# An Antibody Fv on Bacterial Methionine–tRNA Ligase: Which Side Chains Suit the Surface?

The binder, an antibody Fv made of VH and VL, covers a mostly loop-built surface of bacterial methionine–tRNA ligase, the enzyme that joins methionine to its tRNA. The structures and the changes in binding discussed here are a computer model's predictions; nobody has measured them.

Target: MGKLLWQQAAFWPALGTLGIDVTTQDSPGEITIDDFVKVELKTARVKAVEPHPDADKLLVLTVEVGEEERTICAGIRQWWQPEQLVGKNIIIVANLAPRKLRGVLSQGMLLAVQDGDSVVPLTSMNPVQSGLRVS

Starting design, VH then VL: VH: QVQLQQPGAELVKPGTSMKLSCKASGYSFTNSIIHWVKQRPGQGLEWIGMIQARFGWTKYNENFKSKATLTVDKSSSTAYMQFSSLTSEDSAVYYCVRILVLPKYGTYFLAYWGQGTTLTVSS VL: DIVLTQSPASLAVSLGQRATISCRASESLDLDEYDDLHWYQQKPGQPPKLLIFRASDLESGIPVRFSGSGSRTDFTLTINPVEADDVATYYCHQNLNDPWTFGSGTKLEIK

In silico complex, binder last:
């Protein structure tokens, strides 16, 4: 998985050289709408946030996704404290296979952007209900 | 280029307090996290703590909580470490260090080191 | 605190040969698909310089004769072939949990 991405990147021609435009070596290439719909993006509401008991980089978020509740580990602890996140709307990958991260099951992935050295979670422009599918 | 500028050397007397500076250039300081690392001869490297520039949040190695206070001045893009009361045990090289963040969030590490300030505490 | 134990404390290697430096962590350093173990080179009078991050990923601009391997608690930095420019002290570092810690260092010399 990660090794395949590395091999693809190493396979990519040395492109951003003088006189040659930067290629898509680090880009996954074009996808179809059928590929996009395989990823289930949903709105969620942060109900509780705890520091991860065994990984200082992680926060453990309890999130409401419609009628269900989930636990999501997010590597944003260096930039965000729990009280900033509780009550906020976020966007998650809802159909990511669950993963155990140092003893805590993570049931999805919080979407965020990197802005300089900062990591900023994504949200909706206006408050919305949790569990809505993003398109 | 990311650059962290530190004074090369400081000589101070025991029992005083002082503030080491770390001036950043070449990037947005407000979004940065600055770490501090101590190096004594024969002791290797010790992580002191970090400060998040935007809100001034800090985390400290427990061993340094009573010794050091980390602050920032956003208007001058400068991070500071202030010592409470200097002893000869504080003589060391002190580095400020900026993290490198990779595209997968939660993946970061100490990458951009200042040149270090050699602090000598002697009468 | 996560203790990183480096061995050997010093190492003398002939030019062109292989140097192997070990780092053992007191607990597993795995997080997600990676180990939070990093390797630094420090030459006298200079700050540490990042060589390898996440156990095996080579930092940009570092020669491929540097490589990292291992997982969980046992990690190795390999320099092959050793060149004169490699005379330095090498540190492993973990940033999985506070306090972040470093190994005690391995001094590499040319014999």
């Amino acid at each position: 998985m990660g090794k395949l991405l590395w091999q693809q990147a190493a396979f990519w021609p040395a492109l951003g050289t003088l006189g040659i435009d930067v290629t898509t070596q680090d880009s996954p290439g074009e996808i179809t709408i059928d590929d996009f719909v395989k990823v289930e993006l949903k709105t969620a509401r942060v109900k509780a946030v705890e520091p991860h008991p065994d990984a200082d980089k992680l926060l453990v978020l309890t999130v409401e996704v419609g009628e269900e509740e989930r636990t999501i580990c997010a590597g944003i602890r260096q930039w965000w404290q729990p009280e900033q996140l509780v009550g906020k709307n976020i966007i998650i990958v809802a159909n990511l296979a669950p993963r155990k991260l140092r003893g805590v099951l993570s049931q999805g992935m919080l979407l965020a952007v990197q802005d300089g050295d900062s990591v900023v979670p994504l949200t909706s422009m206006n408050p919305v209900q949790s569990g809505l599918r993003v398109s | 280029q990311v650059q962290l500028q530190q004074p090369g050397a400081e000589l101070v007397k025991p029992g005083t307090s002082m503030k080491l500076s770390c001036k950043a250039s070449g990037y947005s300081f407000t979004n940065s996290i600055i770490h501090w690392v101590k190096q004594r001869p024969g002791q290797g490297l010790e992580w002191i703590g970090m400060i998040q520039a935007r809100f001034g949040w800090t985390k400290y190695n427990e061993n340094f909580k009573s010794k050091a206070t980390l602050t920032v001045d956003k208007s001058s893009s400068t991070a500071y470490m202030q010592f409470s009361s200097l002893t000869s045990e504080d003589s060391a090289v002190y580095y400020c260090v900026r993290i490198l963040v990779l595209p997968k969030y939660g993946t970061y590490f100490l990458a951009y080191w200042g040149q270090g300030t050699t602090l000598t505490v002697s009468s | 605190d996560i203790v990183l134990t480096q061995s050997p404390a010093s190492l003398a290697v002939s030019l062109g040969q292989r140097a192997t430096i070990s780092c053992r962590a007191s607990e597993s350093l795995d997080l997600d698909e990676y180990d939070d173990l990093h390797w630094y080179q420090q030459k006298p009078g200079q700050p540490p310089k990042l060589l390898i991050f996440r156990a095996s990923d080579l930092e940009s601009g570092i020669p491929v004769r540097f490589s990292g391997s291992g997982s969980r608690t046992d990690f190795t930095l390999t320099i092959n072939p050793v060149e004169a420019d490699d005379v330095a002290t090498y540190y492993c570092h973990q940033n999985l949990n506070d306090p972040w810690t470093f190994g005690s260092g391995t001094k590499l010399e040319i014999k």

Numbers run sequentially along each chain shown, not by an antibody scheme. Residues labelled VH or VL belong to the binder; all others belong to the target.

The surface mixes charge with aromatic bulk. Basic K57, R99 and R102 lie among acidic D54, D56 and D117, with W79 and W80 alongside. In the starting design, VH W57 packs on both tryptophans, VH R98 pairs with D117, and acidic VL residues pair with K57, R99 and R102. Each design below is compared with the working design, the best so far.

## 1. VH Y105→L + VH G106→E

Is the predicted binding to the target lower or higher after these two CDR-H3 substitutions?

Result: Neither; it is predicted to be essentially the same, and the working design stays as it was. VH Y105 packs on G75, A112 and V119 and hydrogen-bonds to the backbone of L110, whereas L105 has no steady contact. VH G106 gives up a backbone pairing with G75, and E106 only grazes K57, L58 and G75. Perhaps the original contacts contribute little, since the pose shifts without a predicted penalty.

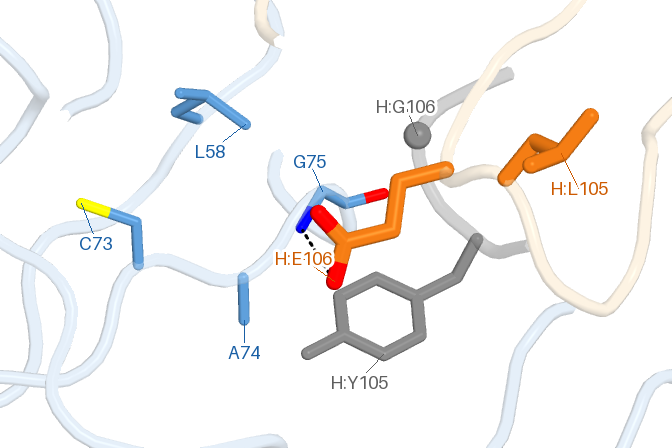
VH Y105→L and VH G106→E near target residues L58, C73, A74 and G75, with the old side chains gray, the new ones orange and the target's residues blue. Each close-up shows one of several predicted models, with close polar atoms joined by dashes; the text goes by what most predictions agree on, which may be fewer bonds.

## 2. VH I33→V + VH Q52→N

Comment on whether this pair, in CDR-H1 and CDR-H2, favours binding to the target.

Result: It is predicted to favour binding, plainly, and both substitutions join the working design. VH V33 still packs on Q78 and W79, as I33 does. VH Q52 only brushes those residues, while N52 hydrogen-bonds to the backbone of Q78. That new bond may help, although the pose also shifts and VL N95 loses its bond to K57.

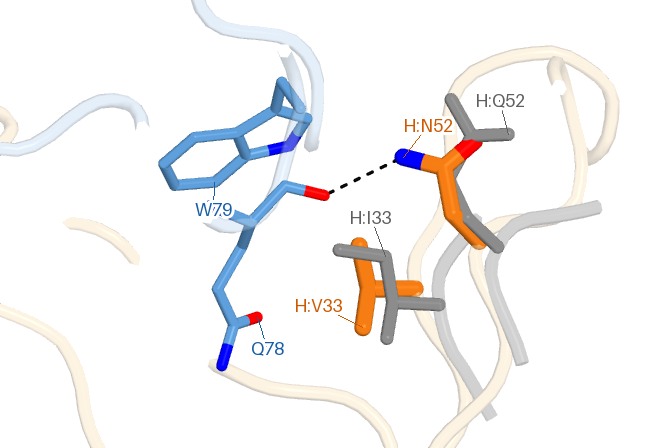
VH I33→V and VH Q52→N beside target residues Q78 and W79.

## 3. VH N31→S + VH N52→Q

Would these substitutions, the second restoring the starting residue, disrupt binding to the target?

Result: Yes, binding is predicted to be weaker, and neither is kept. In CDR-H1, VH S31 gains hydrogen bonds around D115, D117 and S118, where N31 packs on S118. In CDR-H2, VH Q52 loses the bond to the backbone of Q78. The loss at 52 may outweigh the gains at 31, but the two changes are not separated.

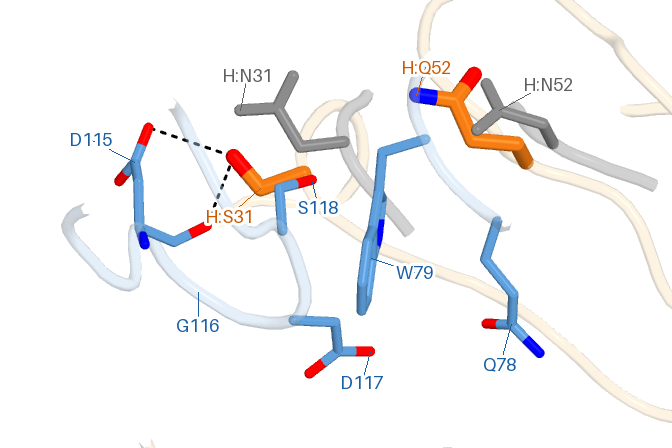
VH N31→S and VH N52→Q near target residues Q78, W79, D115, G116, D117 and S118.

## 4. VH W57→R + VH P103→F

Does this pair, in CDR-H2 and CDR-H3, cost us anything in binding to the target?

Result: Yes, a plain loss is predicted, and the working design is unchanged. VH W57 packs on W79, W80, Q81 and Q84; R57 instead hydrogen-bonds to the backbone of R77 and Q78 and packs only on Q81. VH F103 finds W12 and P13, where P103 barely meets Q114. Losing the broad aromatic surface at 57 is a likely reason.

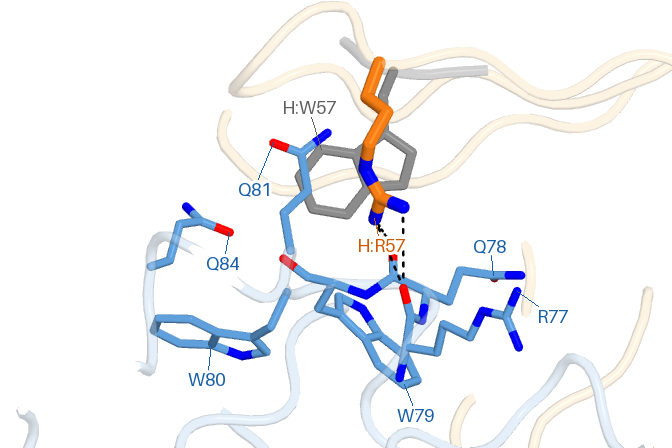
VH W57→R near target residues R77, Q78, W79, W80, Q81 and Q84.

## 5. VL D32→Y + VL R54→G

Is the predicted binding lower or higher after these substitutions in CDR-L1 and CDR-L2?

Result: Lower, by a plain margin in the prediction, so neither is carried forward. VL D32 forms a salt bridge with R99 and packs on L101. Y32 packs on L58 and L101 but has no charge to offer R99, which may explain the loss. VL position 54 has no steady contact before or after.

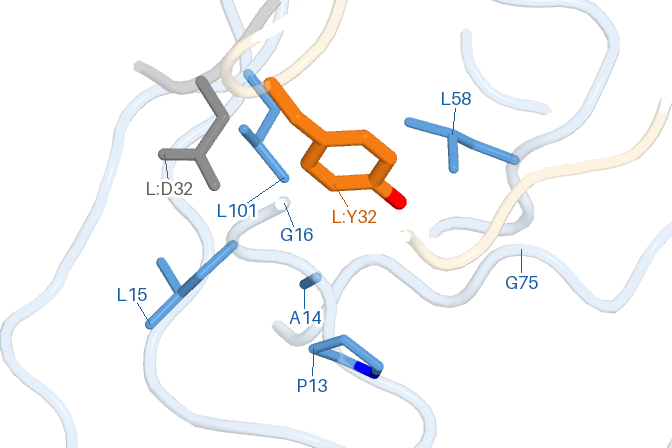
VL D32→Y near target residues P13, A14, L15, G16, L58, G75 and L101.

## 6. VH Y108→T + VL D98→N

Comment on whether this pair, in CDR-H3 and CDR-L3, favours binding to the target.

Result: It is predicted to favour binding, plainly, and both substitutions are carried forward. VH Y108 packs on K57, Q78 and W79; the smaller T108 keeps W79 and hydrogen-bonds to Q78. VL D98 packs on D56 despite their like charges, while N98 scarcely touches it. Easing that repulsion may contribute, but the pair's effects cannot be divided.

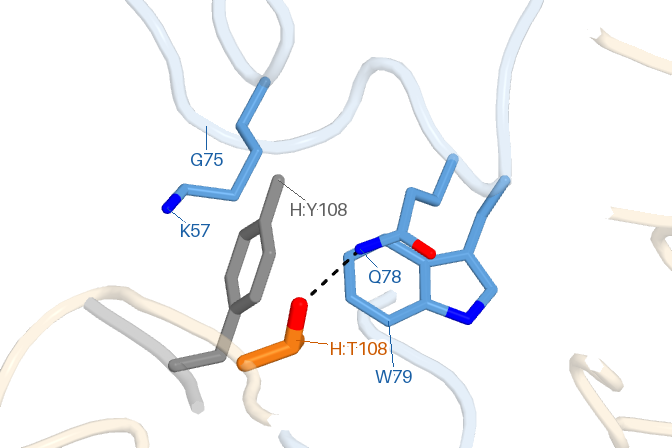
VH Y108→T near target residues K57, G75, Q78 and W79.

## 7. VL D36→A + VL N98→R

Would these substitutions, in CDR-L1 and CDR-L3, disrupt binding to the target?

Result: Yes, the predicted loss is large, and the working design stands. VL D36 has a salt bridge with K57, and A36 touches nothing steadily. VL R98 gains a salt bridge with D56 but also sits near R77, another positive charge. Leaving K57 without its acidic partner is a plausible cause.

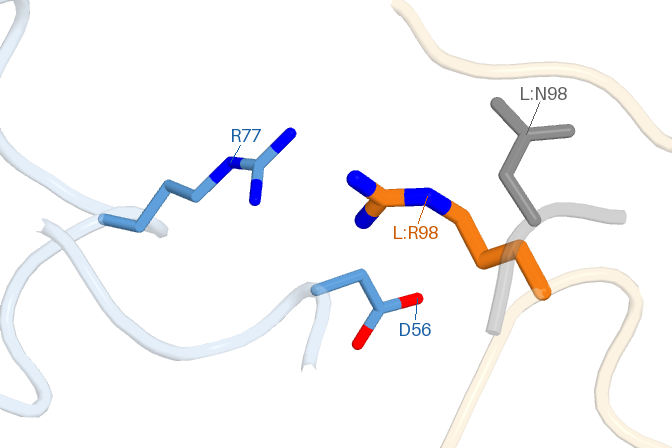
VL N98→R near target residues D56 and R77.

## 8. VH Y27→H + VL D36→F

Does this pair of CDR-H1 and CDR-L1 substitutions cost us anything in binding to the target?

Result: Yes, a large loss is predicted, and neither is kept. VH Y27 merely grazes D117, and H27 has no steady contact. VL F36 packs on K57 but cannot replace the salt bridge made by D36. As with A36, the missing negative charge may matter.

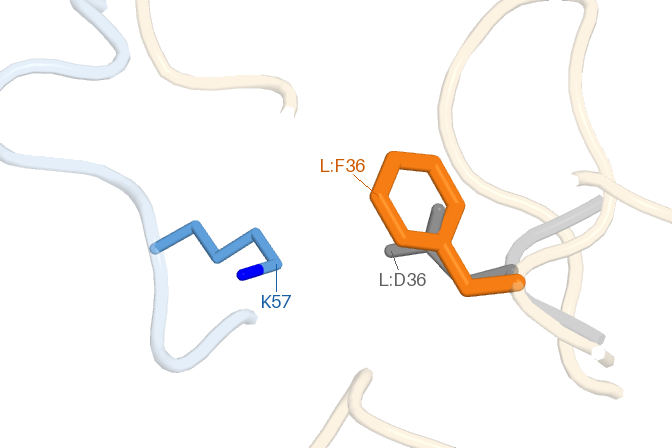
VL D36→F beside target residue K57.

## 9. VH N31→E + VL L96→N

Is the predicted binding lower or higher after these substitutions in CDR-H1 and CDR-L3?

Result: Lower, and by a large predicted margin; the working design is retained. VH N31 packs on S118, whereas E31 hydrogen-bonds to it. VL L96 packs on A55 and R102; N96 loses A55, gains a hydrogen bond to R102 and keeps the backbone pairing with D56. Swapping a greasy side chain for a polar one may hurt here, though E31 could share the blame.

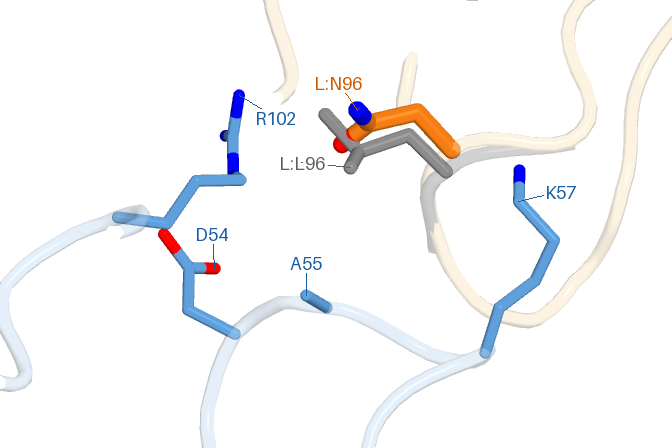
VL L96→N near target residues D54, A55, K57 and R102.

## 10. VH S32→Y + VH N52→V

Comment on whether this pair, in CDR-H1 and CDR-H2, favours binding to the target.

Result: It is predicted to disfavour binding strongly, and it is not adopted. In the working design, VH S32 skims D117 and N52 hydrogen-bonds to the backbone of Q78. The model places neither new side chain reliably, so their contacts cannot be read. Valine's side chain cannot hydrogen-bond, which may be part of the problem.

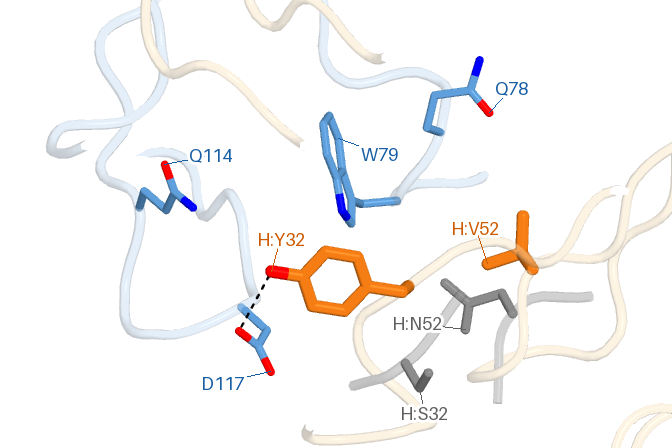
VH S32→Y and VH N52→V near target residues Q78, W79, Q114 and D117.

## 11. VH S32→Q + VH N52→T

Would this pair at the same two positions disrupt binding to the target?

Result: Yes, severely, by prediction, and the working design is unchanged. VH Q32 skims D117 much as S32 does. VH T52 only grazes Q78, without N52's hydrogen bond to its backbone, and VH V33 loses its packing on W79. The lost bond at 52 is the likelier reason, though not a proven one.

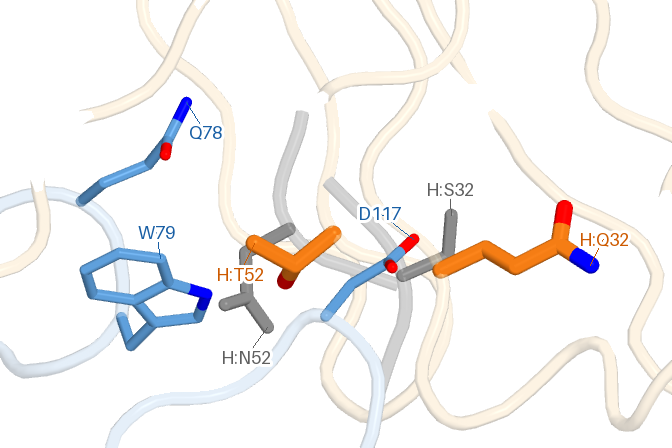
VH S32→Q and VH N52→T near target residues Q78, W79 and D117.

## 12. VH R98→F + VL S28→H

Does this pair, in CDR-H3 and CDR-L1, cost us anything in binding to the target?

Result: Yes, a large loss is predicted, and neither goes forward. VH R98 packs on D117 and forms a salt bridge with it; F98 hardly reaches it. VL H28 keeps the backbone hydrogen bond to R102 that S28 makes. The lost charge pairing at VH 98 is therefore the more likely cause.

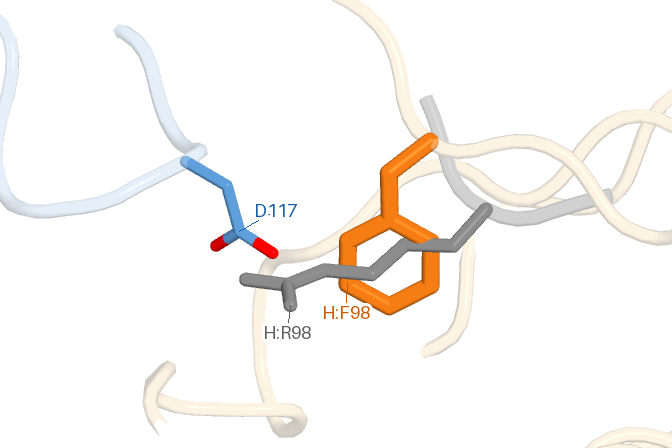
VH R98→F beside target residue D117.

## 13. VL L29→V + VL L96→F

Is the predicted binding lower or higher after these substitutions in CDR-L1 and CDR-L3?

Result: Lower, plainly, in the model's estimate, so the working design remains. VL position 29 barely meets R102 either way. VL F96 still packs on A55 and R102 but loses L96's backbone pairing with D56, and VH N52 loses its bond to Q78. The larger aromatic ring may fit less comfortably.

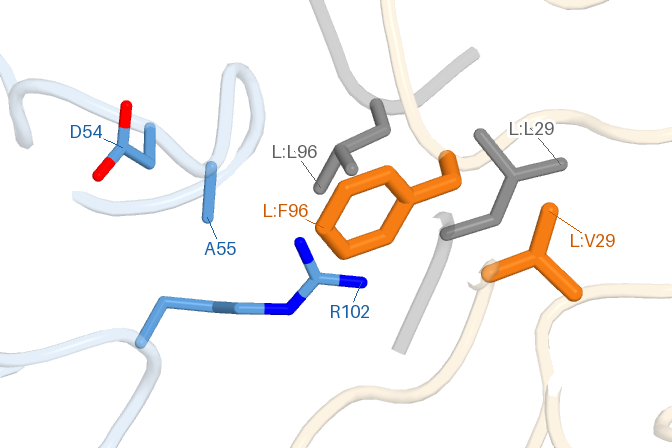
VL L29→V and VL L96→F near target residues D54, A55 and R102.

## 14. VH S28→N + VH K59→R

Comment on whether this pair, in CDR-H1 and CDR-H2, favours binding to the target.

Result: It is predicted to favour binding, plainly, and both substitutions enter the working design. VH position 28 has no steady contact before or after. VH K59 has a salt bridge with D56, which R59 gives up to pack on R77, a like charge. Elsewhere, VH N31 gains hydrogen bonds to D115 and S118. The changes at 28 and 59 do not themselves explain the gain.

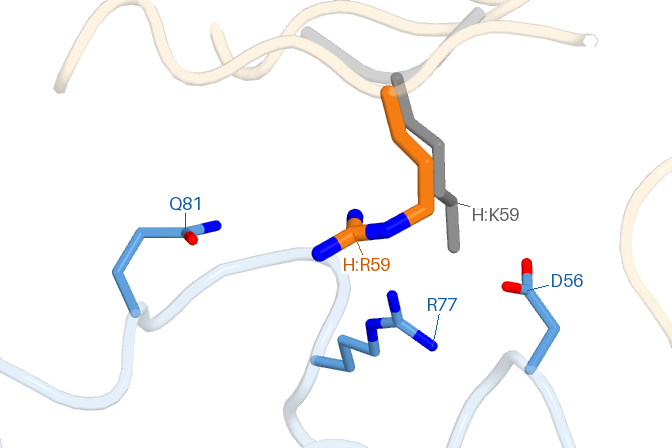
VH K59→R near target residues D56, R77 and Q81.

## 15. VH V33→N + VH T108→V

Would this pair, in CDR-H1 and CDR-H3, disrupt binding to the target?

Result: Yes, the predicted loss is large, and neither is kept. VH V33 packs on Q78 and W79; N33 trades this for a hydrogen bond to the backbone of Q78. VH V108 packs on both residues but loses T108's hydrogen bond to Q78. Polarity now sits where V33 met W79, and greasiness where T108 bonded, a mismatch that may explain the result.

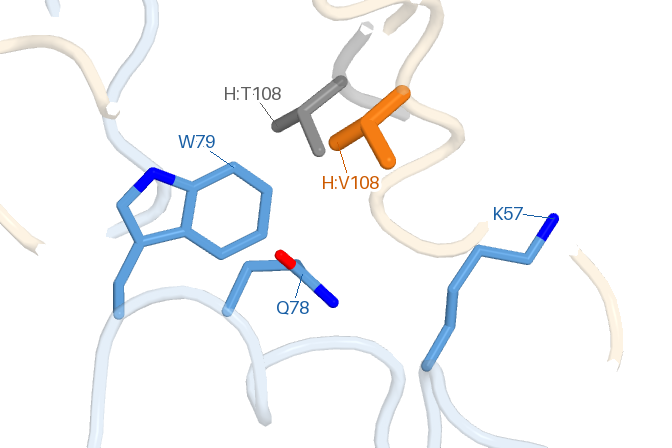
VH T108→V near target residues K57, Q78 and W79.

## 16. VL E27→Q + VL L96→I

Does this pair, in CDR-L1 and CDR-L3, cost us anything in binding to the target?

Result: No clear cost; predicted binding holds about level, and the working design stays. VL E27 pairs with R102 but lies near like-charged D54; Q27 has no steady contact. VL I96 keeps L96's packing on A55 and R102 and its backbone pairing with D56. Losing both an attraction and a repulsion at 27 may roughly balance.

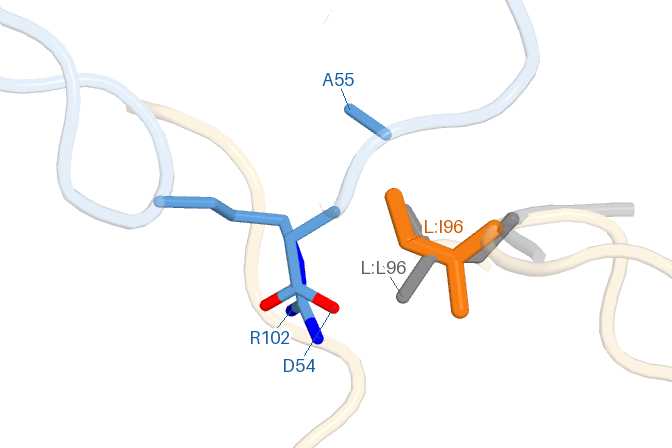
VL L96→I near target residues D54, A55 and R102.

## The final design

The best design overall is the working design set by VH S28→N + VH K59→R. It also carries VH I33→V, Q52→N and Y108→T, and VL D98→N. Its binding is predicted to be far better than the starting design's.

Final design, VH then VL: VH: QVQLQQPGAELVKPGTSMKLSCKASGYNFTNSVIHWVKQRPGQGLEWIGMINARFGWTRYNENFKSKATLTVDKSSSTAYMQFSSLTSEDSAVYYCVRILVLPKYGTTFLAYWGQGTTLTVSS VL: DIVLTQSPASLAVSLGQRATISCRASESLDLDEYDDLHWYQQKPGQPPKLLIFRASDLESGIPVRFSGSGSRTDFTLTINPVEADDVATYYCHQNLNNPWTFGSGTKLEIK

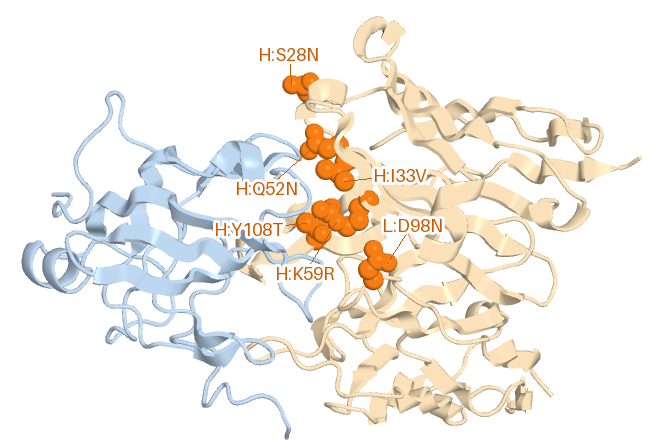
The whole final complex, with the target pale blue, the binder pale orange and the side chains that differ from the start shown as orange spheres.

## What this target wants from a binder

The predictions favor matching charge first. VL D36 faces K57, VL D32 faces R99 and VH R98 faces D117; every replacement tried at these positions is predicted to weaken binding, always alongside a second change. VL E27 seems less critical, as glutamine there, together with VL I96, roughly holds level.

Around Q78 and W79, they favor a small hydrophobic residue at VH 33, asparagine at VH 52 and threonine at VH 108. Glutamine, valine and threonine at VH 52 all accompany losses. A broad aromatic at VH 57 suits the tryptophan side of the site. VL 96 favors a branched aliphatic, leucine or isoleucine, over asparagine or phenylalanine.

Asparagine is the best residue tried at VH 31 and VL 98. At VL 98, both aspartate near D56 and arginine near R77 belong to weaker predicted designs. The advantage of arginine at VH 59 remains unexplained, and VH 32 is uncertain because it changes only alongside VH 52. What to avoid, then, is removing a charged partner, or trading a side chain that fits for one that makes new contacts but loses the old ones.